# Sequence variants of an antibody Fv against a secreted protein

Target, a secreted protein or one domain of it: MGPALLSLAGVALGAGGSLFGQYLVSRASARQLEIQESAAHRAELKNVILKFLSIASQVEKAALTRPPNGGTAVDPVLDQLVDDLWLAQAGIDLAARSEPLRGAAYRYAARLAEAARGEIADASALRGPQVQSMDASYDDLWPGQRRAAGDSPAPS

Starting Fv: VH: QVQLVQSGAEVKKPGASVKVSCKASGYTFTRGFVNWMRQAPGQGLEWMGWIQLLDATPKYADKFQGRVTFTLDTSISTAYMELSRLRSDDTAVYYCARAKGTSPQLDYWGQGTLVTVSS VL: DVVMTQSPLSLPVTLGQPASISCRSSQSLDDGNGPPWLHWYLQKPGQSPQLLIYKVSNRASGVPDRFSGSGSGTDFTLKISRVEAEDVGVYYCMQQVYPPFTFGQGTKLEIK

This is the structural model for those sequences.
């Protein structure tokens, strides 16, 4: 066996091992990047959701403490809050990855806008949409995860 | 008196783009939404999406995502819809319609713009 | 997507007689919180659509009281108590509860 043949075999094995090692590092790096991107998305989405829910609370308070005369009296604070609500809902549309959250936030904002027009007199009409928004928010923040509870899968 | 006046009819070839304008008058063009719909010949209405007037944030129906763009020119109270990579099945009358900020229904509609896509 | 199904698709009616148009959604439009955002539009021949009824039962400005809307859940109805010649056209229901917003396929009302 000549020295040239042994040298070529050594180069071939070294190159193959190095390429395979680079392949394994690349796959691990891709998994780590996916984890980082998911965490960054979750953090952005959480901030957008909290802003939306905060504005929603402010709209509800302003709408339900307003005199119920049904007139067109201008309330610039409430008008601005409703505008802020729809902008915050648009933020959810952009940040959410699933239609359930987009749809739930839209419906909650829509009912709050009705309350701002005096078309909903009772806070109880806002609880369903609120709960739906909170549930959809949790599911979008942690896709595929089971909710905490004693209903974990049967232990093996 | 609220009016929405749209740009005139257009004839386009497949693969081209079209931009339809919708000029509003008779109300303050700062709050609420402009919705876009289309109606293919002999067929029903299809919602394409909306744009918020306050900050020009759009929402597109999934079917049109990636091909349609909504924009505003608030200095002339005008909304625009641009549809790219036109196909023959994009032949339709295109409508803009207003929704007030807190009221969801489409209370005023433009007259429609016929876009014909033919080779 | 919520599919809205209208019945009938063609509705010939004698002048002065009542008419009724059904609209059914593929899923409930009730969210437990008042009338859903279900609307009715009329498109007269050669015209753009115009709003007739919003949020199930509210007549739009200028709409005669012979038009009424009702329903809940998945089933909604537009009624015309006495059809007049000016009522001819295509009637559409529309839901705005679940994006993308969707229309029924239309009901063409004609005078016999």

The site was mostly helical. On one side, VH covered the target's hydrophobic Trp86, Leu87 and Ala90 and formed salt bridges with the flanking Asp83 and Asp93. On the other, VL met Tyr106, Ala110 and a charged group that included Arg107, Arg111, Glu114 and Glu119, while CDR-H3 reached Arg117.

All structures were predicted, and each binding outcome was computed from them rather than measured. Binder residues carry the prefix VH or VL and are numbered sequentially along each chain; residues without a prefix belong to the target. Each trial was compared with the parent sequence, the best design up to that point.

Trial 1. Relative to the parent sequence, VH Q52F, VH S103E and VL N33L made the predicted interaction weaker. VH Gln52 had hydrogen-bonded to the Trp86 backbone, VH Ser103 had grazed Arg117, and VL Asn33 had lain against Arg111, Ala125 and Pro129. The variant could not be placed reliably. Phenylalanine cannot supply the glutamine's side-chain hydrogen bond, but no edit could be singled out.

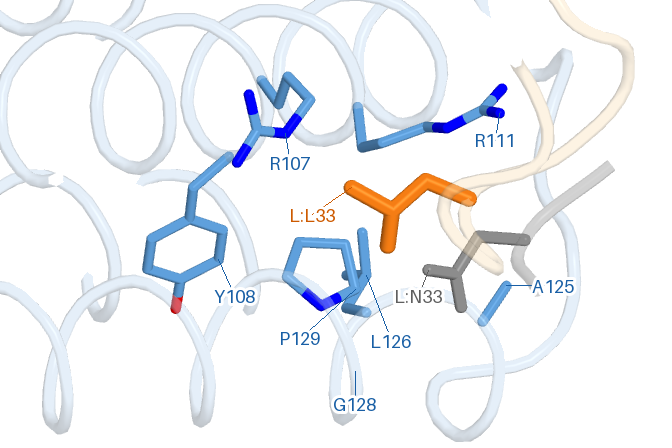
VL N33L overlaid on the parent pose near Arg111, Ala125 and Pro129, with the old side chain gray, the new one orange and target residues blue. Throughout, dashed lines are the polar contacts of just the one model drawn; a bond that most other predictions lack is treated as absent in the text.

Trial 2. For VL G34D, the computed binding verdict was unfavorable. VL Gly34 in CDR-L1 had made a backbone hydrogen bond to Arg111, and the variant gave no dependable pose. Although aspartate complements arginine in charge, the loop may have had room for only a small residue here.

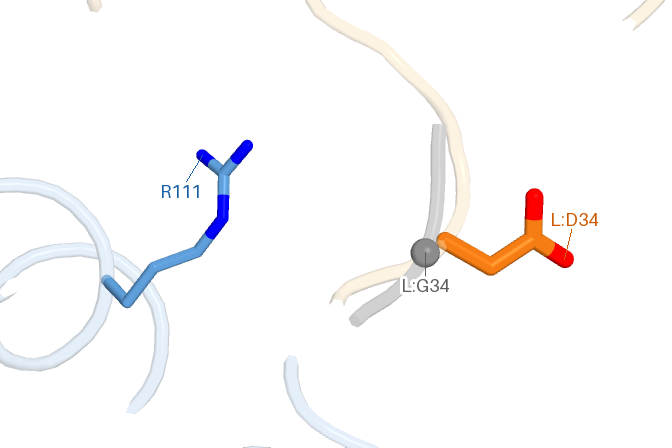
VL G34D beside Arg111.

Trial 3. In the VL P99F variant, the binder's modelled hold on the target was much stronger. VL Pro99 in CDR-L3 had rested on Tyr106 alone, whereas phenylalanine also reached Glu99 and Gly103. Glycine leaves an open patch on a helix, and the broad ring plausibly covered it. Elsewhere, VH Lys59 gained a salt bridge with Glu99 and VL Trp37 added packing against Arg107 and Arg111, although VL Gly34 lost its hydrogen bond. The edit was carried forward.

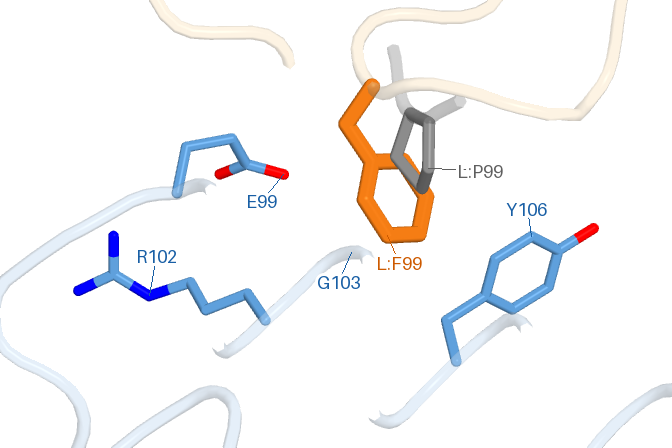
VL P99F with Glu99, Arg102, Gly103 and Tyr106.

Trial 4. For the VH R31K variant, predicted binding remained essentially unchanged. VH Arg31 had lain against Asp83 and formed a salt bridge with it. Lysine gave up that packing but bridged both Asp79 and Asp83, suggesting that either positive residue suited this acidic edge. The parent sequence was retained.

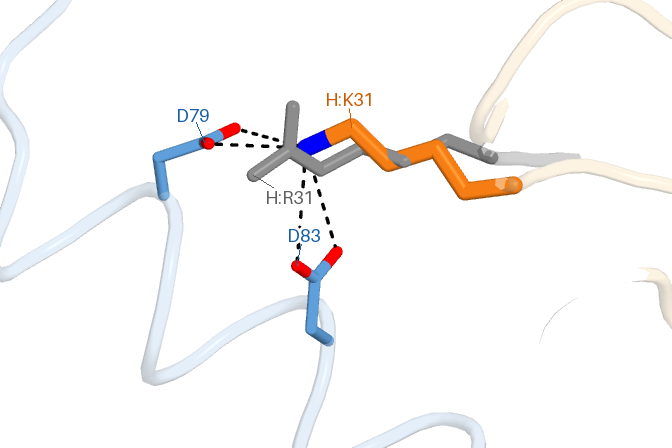
VH R31K with Asp79 and Asp83.

Trial 5. Compared with the parent sequence, VH A56G, VH T57S and VL F99P made the computed interaction much weaker. VH position 56 had no persistent contact in either form. VH Thr57 had packed against Ala90 and Leu94, whereas serine only brushed Ala90, and VL Pro99 kept Tyr106 but lost Glu99 and Gly103. Given trial 3, removing the ring probably contributed, although the VH edits may have added to the loss.

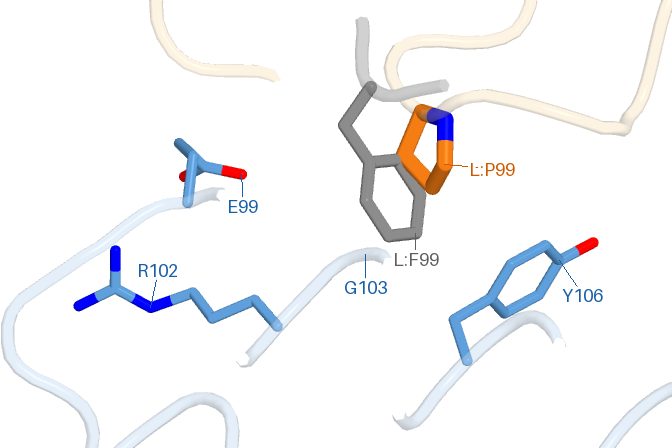
VL F99P with Glu99, Gly103 and Tyr106.

Trial 6. The predicted binding verdict on VL P35D was neutral. Aspartate preserved the proline's backbone hydrogen bond to Arg111 without adding a salt bridge, while VH Thr102 lost some contact with Ala113 and Arg117. The position appeared to act mainly through its backbone, and the edit was not kept.

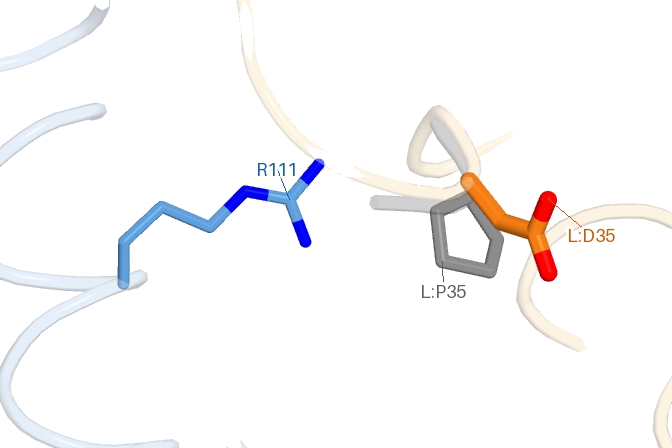
VL P35D beside Arg111.

Trial 7. In the variant with VH T102K, VL K55V and VL F99Y, the modelled hold was much weaker. VH Thr102 had packed against Val82 and Ala113 and hydrogen-bonded to Arg117, VL Lys55 had paired with Glu114 and Glu119, and VL Phe99 had covered Gly103. No reliable pose emerged. A positive charge near Arg117, the removal of salt bridges and a crowded hydroxyl were all possible causes.

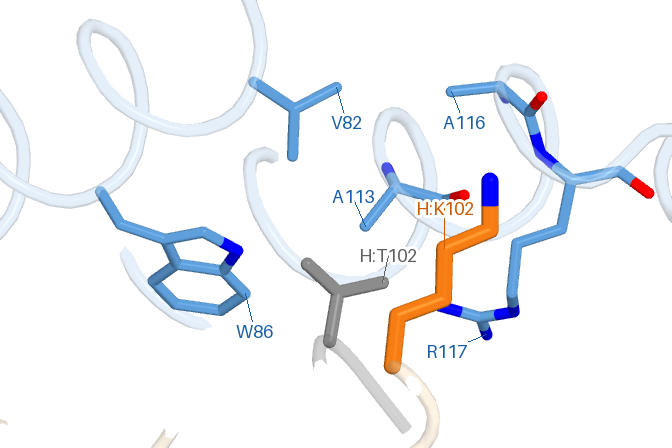
VH T102K overlaid on the parent pose near Val82, Ala113 and Arg117.

Trial 8. With VL P35E, VL Q96Y and VL F99N, binding was predicted to deteriorate sharply. VL Pro35 and VL Gln96 had made backbone hydrogen bonds to Arg111 and Tyr106, respectively. Small, polar asparagine was unlikely to replace the packing of VL Phe99, but the variant's placement was uncertain and the edits could not be separated.

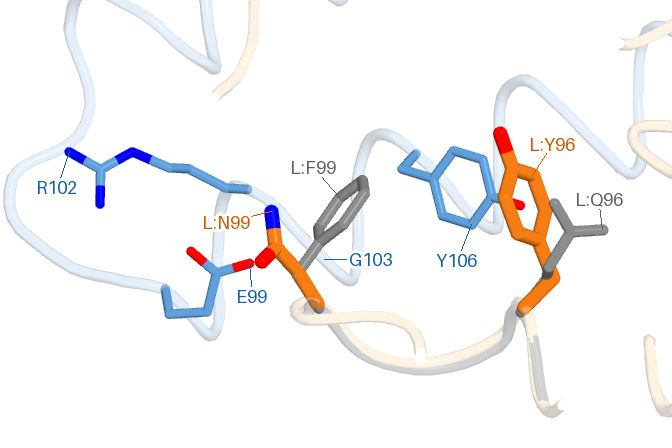
VL F99N and VL Q96Y overlaid on the parent pose near Glu99, Gly103 and Tyr106.

Trial 9. Relative to the parent sequence, VH R31K, VH Q52L and VL G34A made the predicted interaction stronger. VH Lys31 added a salt bridge with Asp79, and VH Leu52 extended the glutamine's packing from Trp86 to Leu87. VL Ala34 packed against Arg111 and made a backbone hydrogen bond to it, where glycine had hardly touched. VL Asn33 exchanged its Arg111 hydrogen bond and Pro129 contact for a hydrogen bond to Ser124. Because VH R31K alone had been neutral, the added nonpolar contacts were the likelier explanation, though neither was tested separately. All three edits were carried forward.

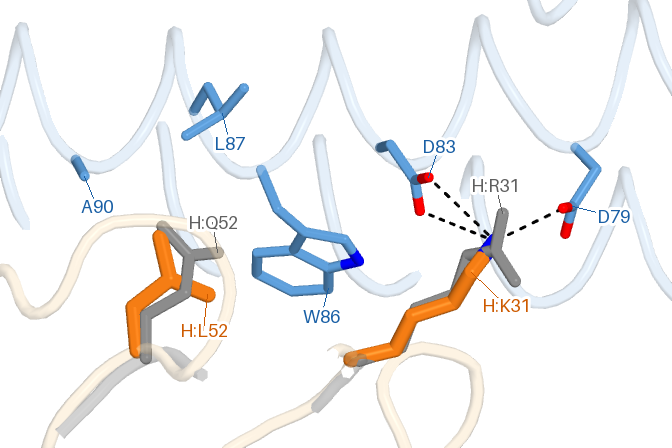
VH Q52L and VH R31K with Asp79, Asp83, Trp86 and Leu87.

Trial 10. For VL W37I, the computed binding verdict was strongly unfavorable. The framework residue VL Trp37 had spanned Arg107, Ala110, Arg111 and Glu114 and hydrogen-bonded to the last. Isoleucine made no lasting contact, the pose shifted, and VH Lys31 and VH Leu52 also lost contacts. Hydrophobicity without a ring's reach and flat face was apparently insufficient.

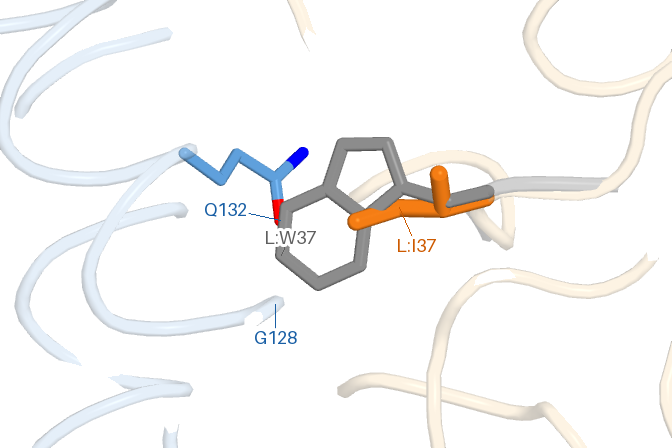
VL W37I with Gly128 and Gln132, the parent binder overlaid on the new pose.

Trial 11. In the variant with VH D55F, VH T57F and VL Q96W, the modelled hold was much weaker. VH Asp55 had rested on Leu87 and VH Thr57 on Ala90 and Leu94, while VL Gln96 had made a backbone hydrogen bond to Tyr106. The large rings may have overfilled the interface, but there was no trustworthy pose to confirm this.

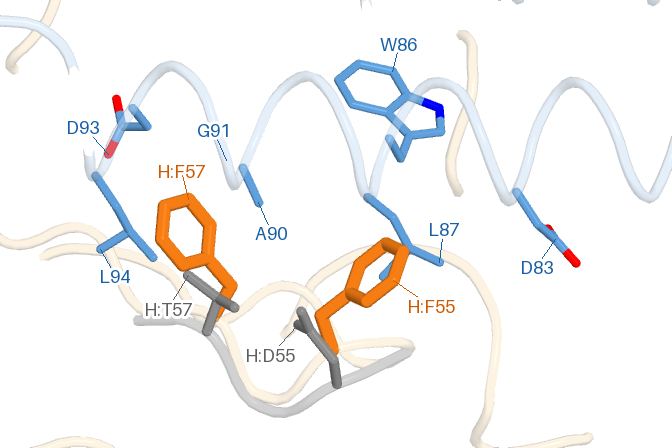
VH D55F and VH T57F overlaid on the parent pose near Leu87, Ala90 and Leu94.

Trial 12. For the VH G101V variant, predicted binding deteriorated greatly. VH Gly101 in CDR-H3 had made a backbone hydrogen bond to Trp86, and the variant had no well-defined placement. Branched valine may have blocked this close approach or disfavored a loop shape open to glycine.

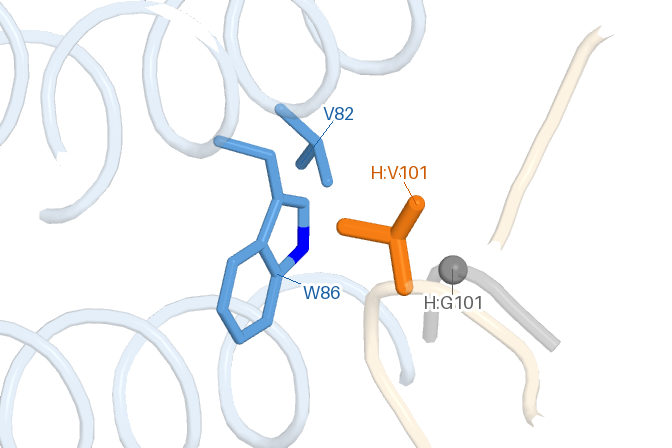
VH G101V overlaid on the parent pose near Val82 and Trp86.

Trial 13. Against the parent sequence, VL A34P, VL P35Y and VL F101Y made the computed interaction much weaker. VL Ala34 and VL Pro35 had held Arg111 through backbone hydrogen bonds, and VL Phe101 had lain against Tyr106. Moving the proline could have reshaped CDR-L1, and the new hydroxyl in CDR-L3 could have disturbed packing. Without a reliable pose, the cause remained open.

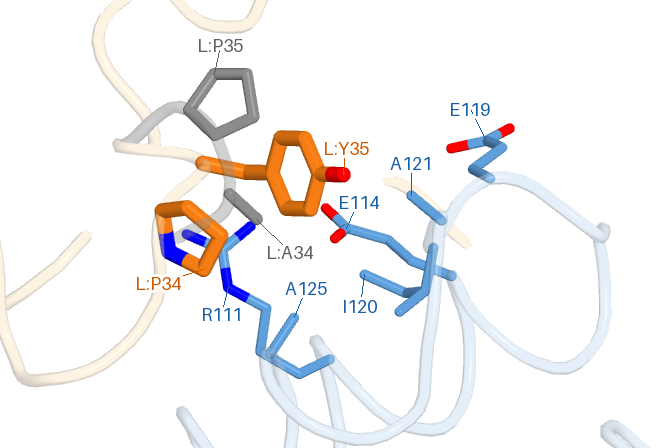
VL A34P and VL P35Y overlaid on the parent pose near Arg111, Glu114 and Glu119.

Trial 14. The predicted binding verdict on VH S103D was neutral. Serine had only grazed Arg117, whereas aspartate formed a salt bridge with it but also approached the negative Glu119. That repulsion, along with packing lost by VH Lys31 and VH Thr102, may have offset the gain. The edit was not kept.

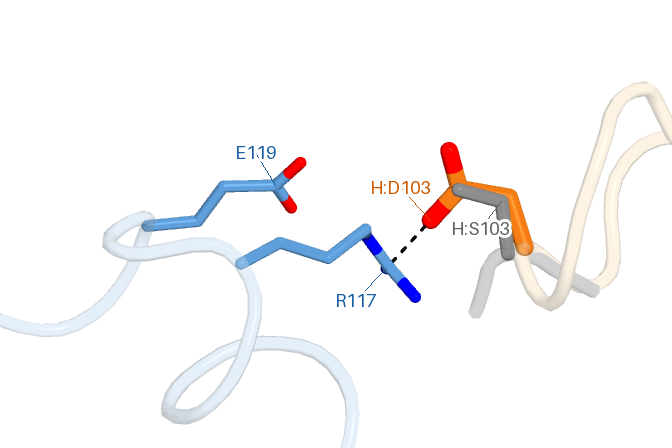
VH S103D with Arg117 and Glu119.

Trial 15. In the variant with VH L52Y, VL A34N and VL Y98R, the modelled hold was far weaker. VH Leu52 had contacted Trp86 and Leu87, VL Ala34 had met Arg111, and VL Tyr98 had lain along Arg107. The variant could not be positioned with confidence. Extra bulk at the first two positions and like charge beside Arg107 were both plausible costs.

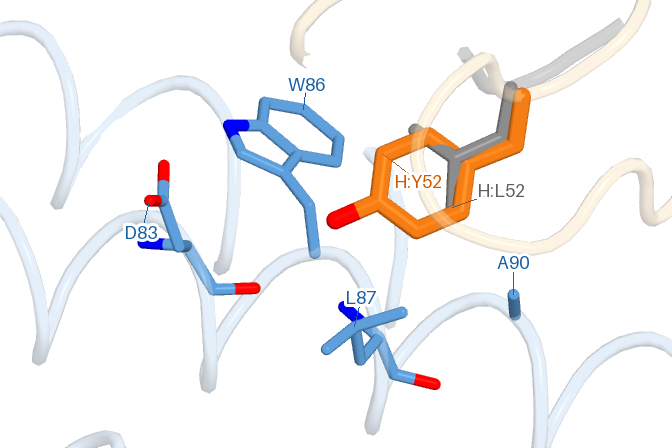
VH L52Y overlaid on the parent pose near Trp86, Leu87 and Ala90.

Trial 16. With VH T102P, VL W37F and VL F99P, predicted binding stayed about the same. VH Pro102 traded hydrogen bonds to Arg117 for packing across Ala113, Glu114, Arg117 and Glu119, and VH Ser103 gained hydrogen bonds to both glutamates. VL Phe37 retained most of the tryptophan's packing but lost Arg107 and the Glu114 hydrogen bond, while VL Pro99 no longer reached Glu99. The new CDR-H3 contacts may have compensated for the VL losses. The parent sequence was retained.

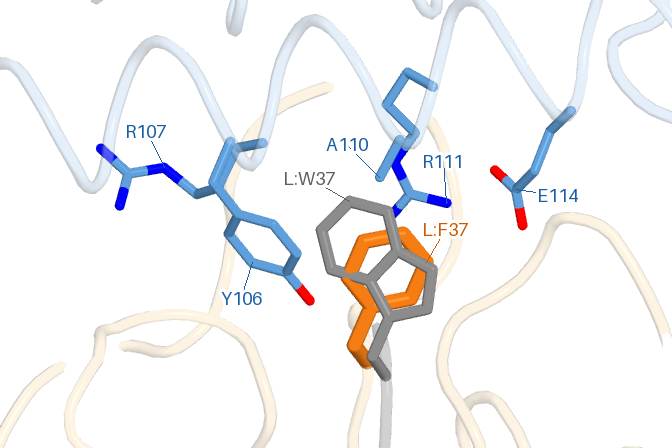
VL W37F with Arg107, Ala110, Arg111 and Glu114.

Trial 17. Relative to the parent sequence, VH K31H, VL W37R and VL Y98Q made the predicted interaction much weaker. No dependable pose was obtained. Mostly neutral histidine was unlikely to maintain the salt bridges with Asp79 and Asp83, arginine replaced a ring beside the positive Arg107 and Arg111, and glutamine removed another ring from Arg107. Any of these could have contributed.

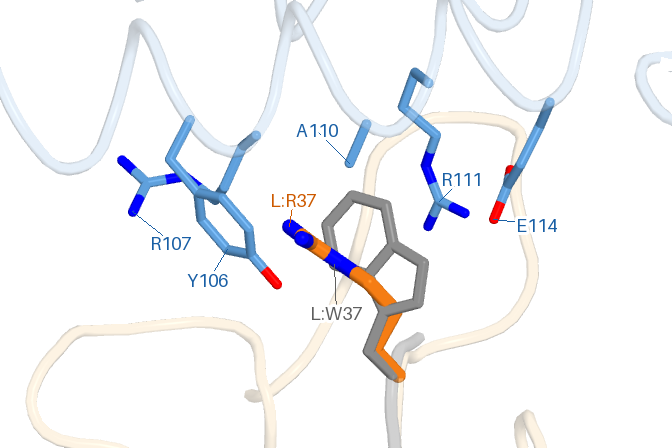
VL W37R overlaid on the parent pose near Arg107, Arg111 and Glu114.

The best design was that of trial 9, which carried VH R31K, VH Q52L, VL G34A and VL P99F. Its interface was modelled with confidence, and its predicted binding ranked far above that of the starting Fv.

Final Fv: VH: QVQLVQSGAEVKKPGASVKVSCKASGYTFTKGFVNWMRQAPGQGLEWMGWILLLDATPKYADKFQGRVTFTLDTSISTAYMELSRLRSDDTAVYYCARAKGTSPQLDYWGQGTLVTVSS VL: DVVMTQSPLSLPVTLGQPASISCRSSQSLDDGNAPPWLHWYLQKPGQSPQLLIYKVSNRASGVPDRFSGSGSGTDFTLKISRVEAEDVGVYYCMQQVYFPFTFGQGTKLEIK

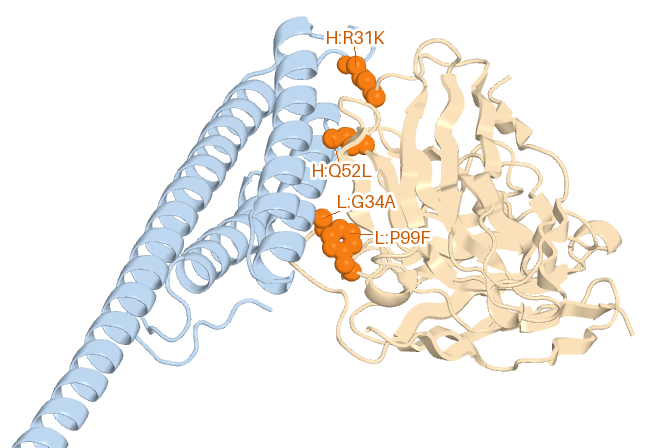
The whole final complex, with the target pale blue, the binder pale orange and side chains that differ from the start as orange spheres.

Overall, the predictions favored aromatic rings against the target helix running from Glu99 to Glu114. Phenylalanine at VL 99 gave the clearest gain, and VL 37 called for tryptophan rather than isoleucine. Phenylalanine at VL 37 and proline at VL 99 matched the best design only in combination with VH Pro102. VL Tyr98 and VL Phe101 completed this surface. The preferred design also had leucine at VH 52 against Trp86 and Leu87, alanine at VL 34 against Arg111, and positive side chains at VH 31, VH 59 and VL 55 facing acidic residues.

The predictions favored keeping glycine at VH 101 and a small residue at VL 34, and they disfavored adding several bulky rings at once. New acidic side chains near Arg111 or Arg117 brought no predicted benefit, which suggested that this site rewarded close-fitting packing more than additional charge.